# Side-chain swaps in a nanobody against Pseudomonas acyl carrier protein

A methionine near the N terminus of Pseudomonas acyl carrier protein offered a long, flexible side chain for a nanobody (VHH) to gather around. From there, the target site spread across neighbouring helices and loops. All structures and binding effects described here were inferred by computation, not observed in experiments.

Target sequence: MIMETLEQRVKRVVASELAVDLAQIGNQDSFVGNLGADSLARVELVTALETEFELTIPDDQADSLQTVQQVIDYLRQASEQAVPA

Starting nanobody: QLQLVESGGGLVQAGGSLRLSCTASGSTYIMGWFRQGPGKEREFVASIWIADGATYYADSVKGRFTISRDNAKNTLYLQMNSLKSEDTAVYYCAAVSYSSPGAAYSHWGKGTRVTVSS

A model of the two together, with the target as the first chain:
């Protein structure tokens, strides 16, 4: 089994939810401006990310996640916070 | 069940060095070190992401601490150099298991105490 990096996992989810070719996704591509997401697709993408990474993304944080790189940075930083039992 | 056992804590003089170890009983996706100083909340120290070996550090330890892993022994290390009194804490090994690879650390060791004296 090939273990995916954080970047690979994020891009796989983005490719699936936005119906774009995985190979065409750049880390700095805007979901709206470059990858064609509308407001419903953005909500569904956030939900898919929450499911993939088993966490909840608060709405105010979700609004700031506009590129693959911003999602990667958010998820890494979220992993660094202590989690209640 | 994934279990984590730390060792290597102790008393050390400021400016000294110490290496912590943590052995995992199963496969991990992320391993990391957290610490809790007297009267403080638990804080992130360092992590290593197993898929690509990427490492990350809290600003307060960058340049002084090094996280590493021995894949064959499934053992995580934290090399702590140039220790300061503010590094005094209980250090916890933490992991995200390979079988349920969320973004949050779900498995924690019991901790190992590090005391830095001046």

Numbering runs sequentially along each chain and follows no antibody scheme. At the start, binder Y29, I50, A51 and Y98 surrounded that methionine, target M3. Binder residues 100 to 103 faced target R9, F53 and E54, while binder F34, R42, F44, W49, Y56 and Y105 lined the target stretch from R76 to A82.

## Trial 1: Y105→Q

With the swap Y105→Q, predicted affinity fell sharply from that of the starting design. The tyrosine had rested against S79 in a target helix, whereas the glutamine variant could not be placed reliably on the target. A flexible polar side chain was probably a poor substitute for a broad ring.

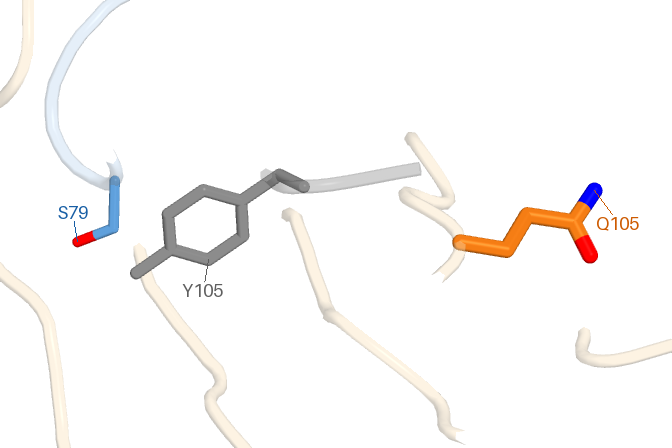
Y105→Q overlaid on the earlier pose, with the old side chain gray, the new one orange and target S79 blue. Dashes in these pictures mark polar contacts in a single prediction; the text counts only contacts that most of the models share.

## Trial 2: Y105→F

Y105→F was predicted to improve binding and became the best design so far. Phenylalanine lay against target S79 just as tyrosine had. The unchanged contact did not explain the gain, though removing the hydroxyl may have made the ring cheaper to bury.

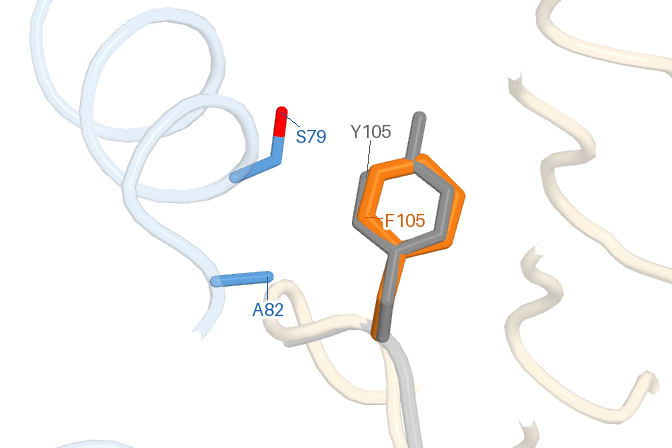
Y105→F beside target S79 and A82.

## Trial 3: P101→Q

Computed binding went down steeply with P101→Q, so proline stayed. It had touched target R9 and hydrogen-bonded to it through its backbone, but the variant had no dependable pose. Because proline restricts backbone rotation, it may have held the binder loop in the shape that bond required.

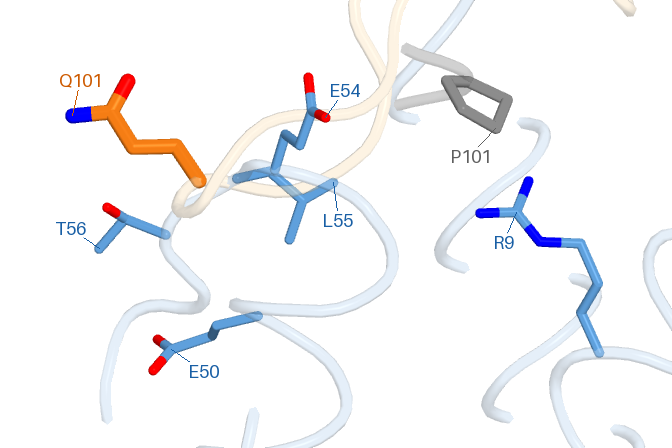
P101→Q overlaid on the earlier pose, near target R9, E54 and L55.

## Trial 4: A51→H

A51→H made the nanobody far less likely to bind, by the model, and was dropped. Alanine's methyl group had nestled against target M3 and T5. With histidine, no convincing arrangement emerged, suggesting too little room for a ring.

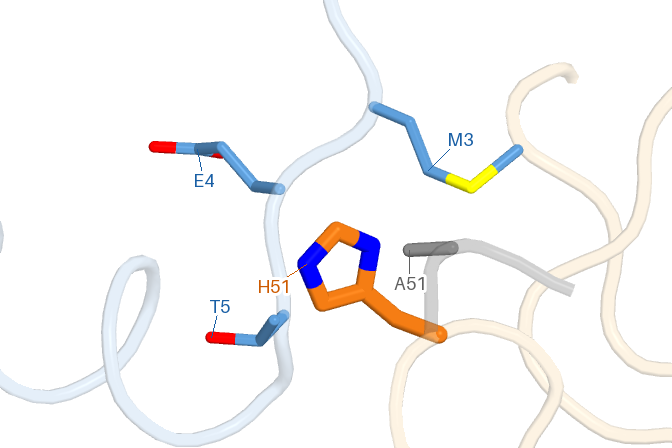
A51→H beside target M3, E4 and T5.

## Trial 5: G102→D

G102→D was predicted to be severely damaging and was not kept. Glycine had only grazed target F53 and E54, and the aspartate variant's placement was uncertain. Repulsion from target E54 was one possible cause, but any side chain might have crowded or strained this part of the loop.

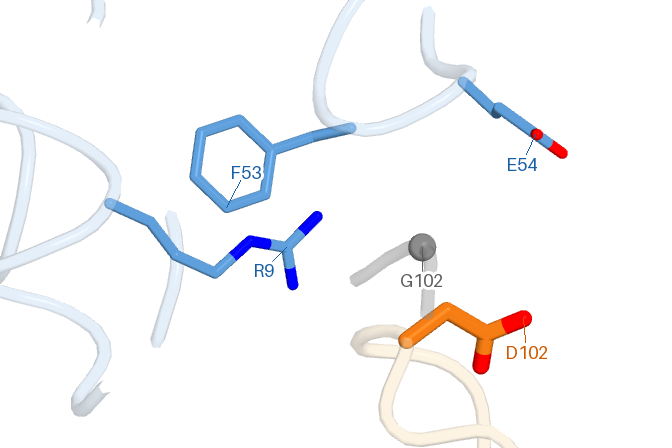
G102→D near target R9, F53 and E54.

## Trial 6: A51→L

Predicted affinity fell greatly with A51→L, and alanine remained. Its fit against target M3 and T5 again gave way to an unreliable pose. Since both polar histidine and nonpolar leucine fared badly, size seemed the likelier problem.

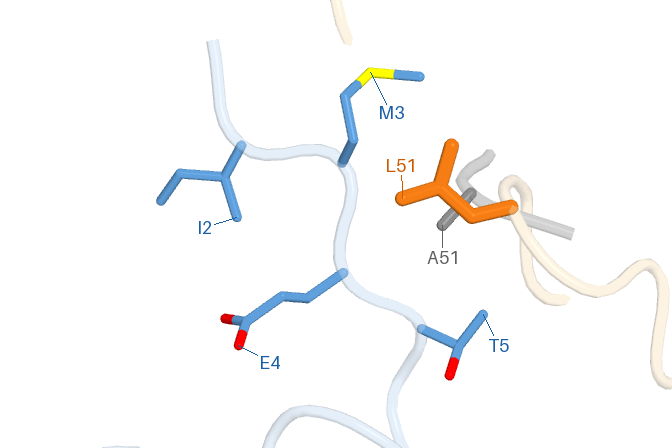
A51→L alongside target I2, M3, E4 and T5.

## Trial 7: S106→G

S106→G was predicted to be tolerated, leaving computed binding about level, and the best design so far kept its serine. Neither residue made a lasting contact with the target. Elsewhere, binder F34 came to touch target Q81, without evident benefit.

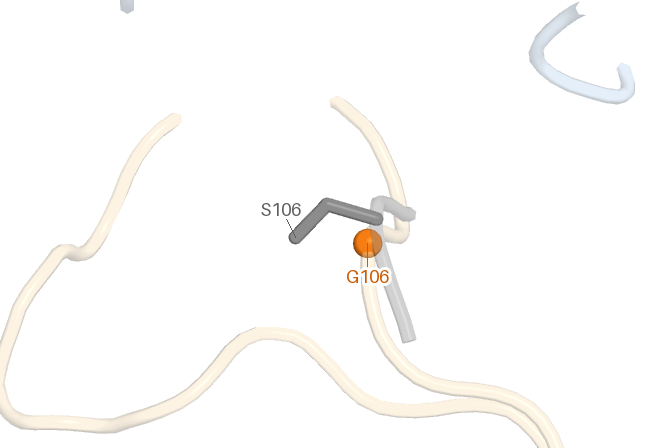
S106→G, with no target residue near enough to draw.

## Trial 8: Y29→L

Y29→L was predicted to impair binding heavily and was set aside. Tyrosine had pressed against target M3 and R9 while hydrogen-bonding to R9 and the backbone of target E4. The leucine variant found no trustworthy position, plausibly because its shorter, nonpolar side chain could form no hydrogen bonds.

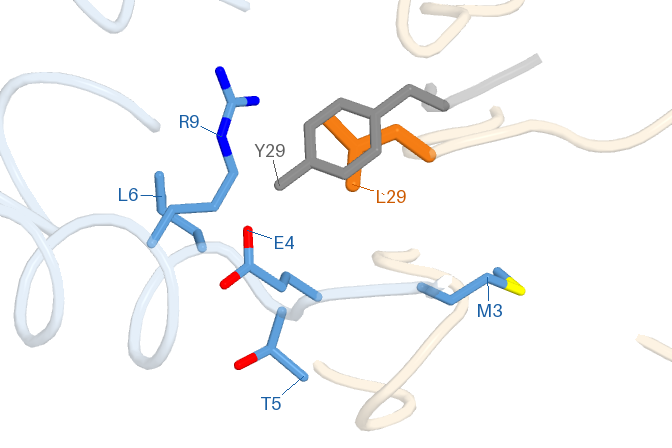
Y29→L among target M3, E4, L6 and R9.

## Trial 9: G102→Y

With G102→Y, computed binding went far down, and glycine was retained. Tyrosine only brushed target F53, where glycine had brushed both F53 and E54. Meanwhile, binder P101 lost its packing and hydrogen bond with target R9, and binder A103 lost its backbone bond to target F53. The ring appeared to dislodge its neighbours while adding little itself.

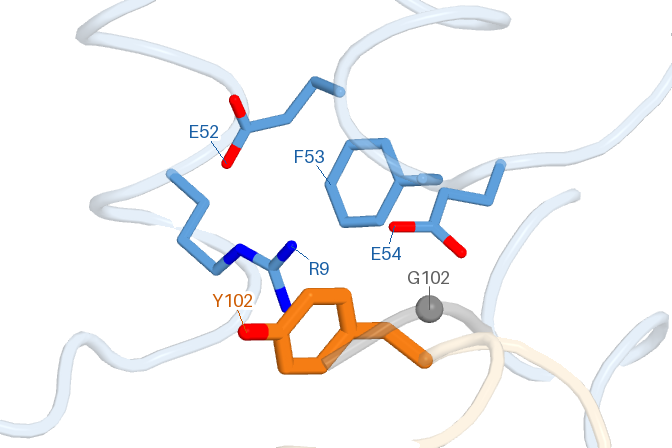
G102→Y near target R9, E52, F53 and E54.

## Trial 10: Y56→W

Y56→W left the design much less likely to bind, by the model, and was discarded. Both rings lay against target R76, a common pairing of aromatic and arginine side chains. However, binder Y29 lost its hydrogen bond to the backbone of target E4, so the larger ring may have shifted how the nanobody sat.

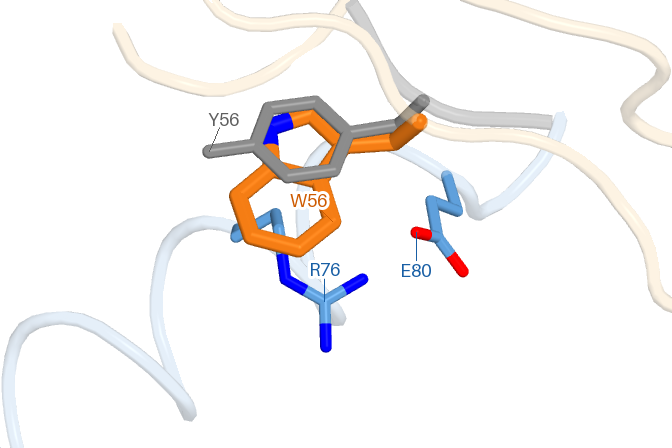
Y56→W beside target R76 and E80.

## Trial 11: Y98→E

Predicted affinity rose with Y98→E, which joined F105 in the best design so far. Glutamate kept the contact that tyrosine had made with target M3. Its methylene groups could have met the methionine while its charged tip stayed in water, but the contacts alone did not account for the gain.

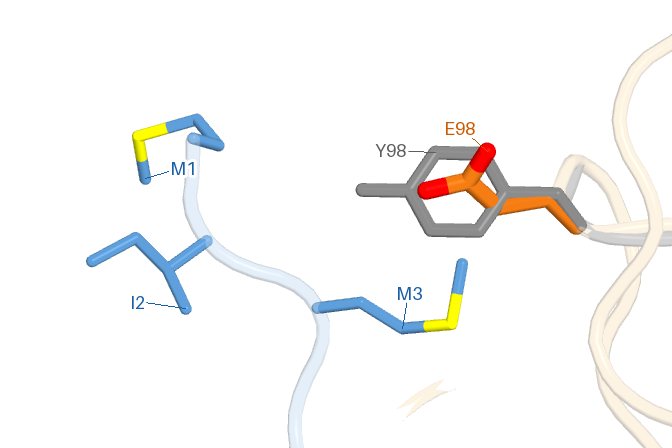
Y98→E beside target M1, I2 and M3.

## Trial 12: E98→W

E98→W was predicted to impair binding, so glutamate stayed. Tryptophan also leaned on target M3, leaving no lost contact to blame. With glutamate ahead of both aromatic residues, a large ring seemed to offer no advantage here.

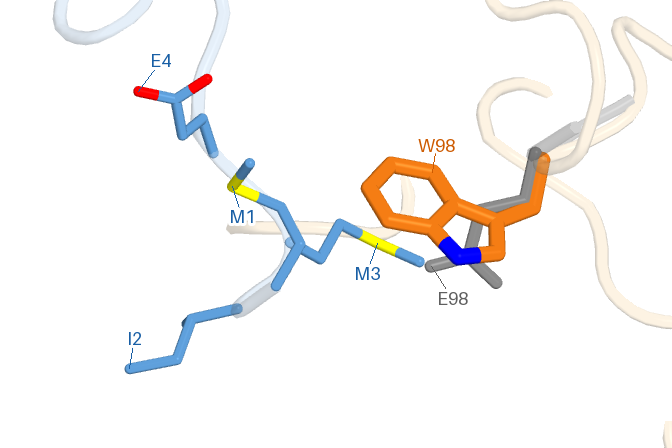
E98→W alongside target M1, I2, M3 and E4.

## Trial 13: F105→S

F105→S sent computed binding sharply down and was not adopted. Phenylalanine had covered target S79, while the serine variant had no well-defined pose. Taken with the glutamine result, this suggested a need for the broad packing surface that phenylalanine and tyrosine share.

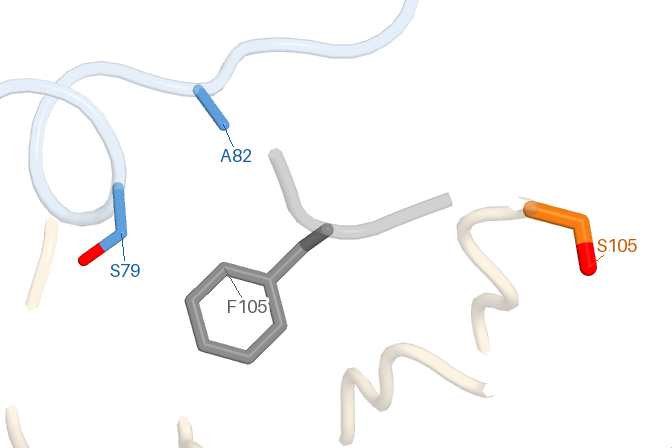
F105→S overlaid on the earlier pose, near target S79 and A82.

## Trial 14: I50→K

I50→K was predicted to be highly damaging, and isoleucine remained. Lysine still met target M3, and binder A103 even gained a contact with target L55, so the contacts did not explain the loss. Partly burying a charge against methionine may have been costly.

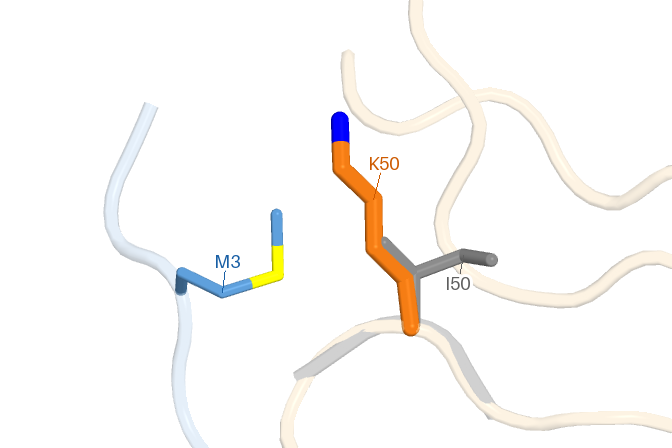
I50→K beside target M3.

## Trial 15: G102→L

Predicted affinity fell steeply with G102→L, which was rejected. Of glycine's faint contacts with target F53 and E54, leucine kept only the former. Binder Y29 lost its packing and hydrogen bond with target R9, and binder S100 lost its bond to target E54. Acidic, aromatic and aliphatic replacements had all fared badly, pointing to glycine's small size or backbone freedom as the requirement.

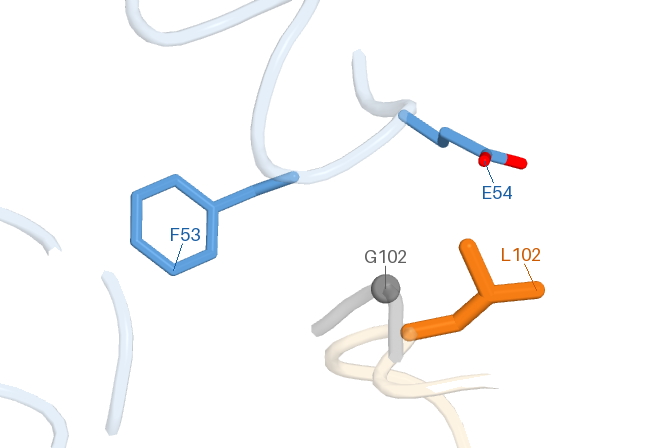
G102→L near target F53 and E54.

## Trial 16: A103→I

A103→I was predicted to be advantageous and entered the best design so far alongside E98 and F105. Alanine had formed a backbone-to-backbone hydrogen bond with target F53. Isoleucine instead settled against target F53, L55, L75 and S79, and its backbone hydrogen-bonded to S79.

The surroundings adjusted too. Binder P101 gained packing against target E54, binder S100 lost its bond to that residue, and binder Y29 and P101 stopped packing against target R9 while keeping their hydrogen bonds to it. Filling a hydrophobic patch with a branched side chain apparently outweighed the losses.

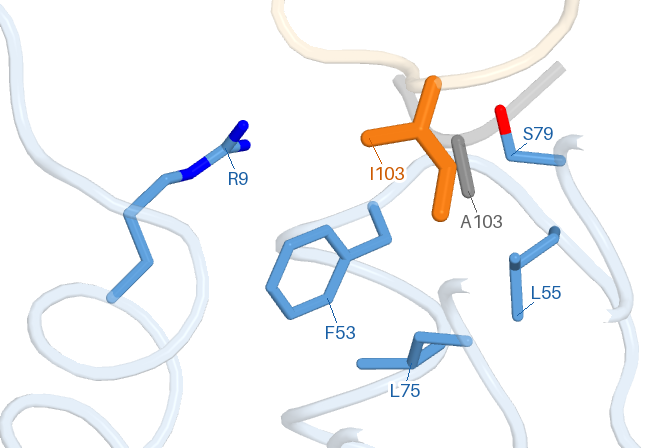
A103→I among target R9, F53, L55, L75 and S79.

## Trial 17: Y29→L

Repeated in the design carrying E98 and I103, Y29→L made binding far less likely, by the model, and was not kept. Leucine preserved the contact with target M3 but lacked tyrosine's hydrogen bonds to target R9 and the E4 backbone. Nonpolar contact alone therefore seemed insufficient here.

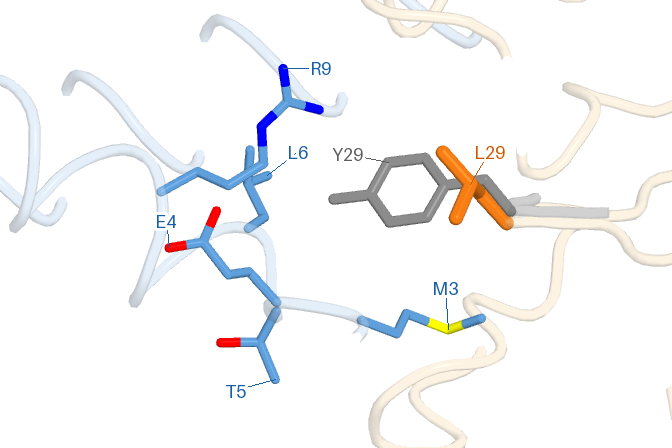
Y29→L near target M3, E4, T5 and R9.

## The resulting design: Y98→E, A103→I and Y105→F

The best design overall carried these three swaps. Its predicted affinity was far above that of the start, and its interface was modelled with confidence.

Final nanobody: QLQLVESGGGLVQAGGSLRLSCTASGSTYIMGWFRQGPGKEREFVASIWIADGATYYADSVKGRFTISRDNAKNTLYLQMNSLKSEDTAVYYCAAVSESSPGIAFSHWGKGTRVTVSS

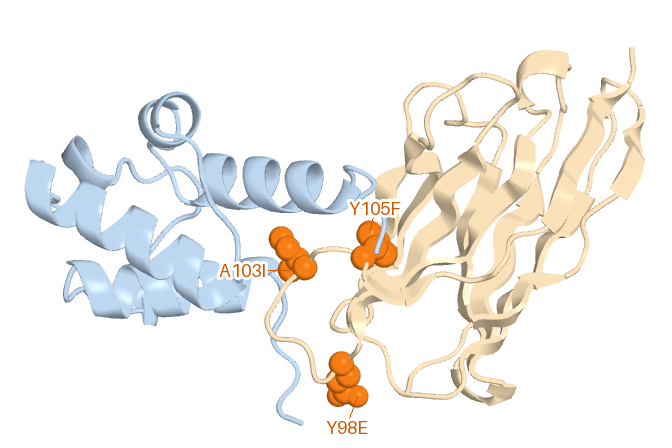
The whole final complex, with the target pale blue, the binder pale orange and the side chains from Y98→E, A103→I and Y105→F as orange spheres.

## What this target wants from a binder

The predictions favored nonpolar packing around target S79: isoleucine at binder position 103 to reach target F53, L55 and L75, and a ring at binder position 105, preferably phenylalanine. Around target M3, they favored the binder's hydrogen-bonding Y29, hydrophobic I50 and small A51, with glutamate ahead of the aromatics tried at 98. Binder P101 and G102 appeared to maintain the loop's shape, and tyrosine at binder position 56 suited target R76. Binder F34, R42, F44, W49 and D52 also made contacts, but their preferences went untested.

The changes to avoid, by the model, were added bulk at binder positions 51, 56 and 102, lysine at 50, smaller polar residues at 105, and loss of either P101 or the hydrogen bonds of Y29. Extra size was predicted to help at 103, where a hydrophobic patch lay within reach, yet the adjacent glycine, which scarcely met the target, tolerated none of the replacements tried.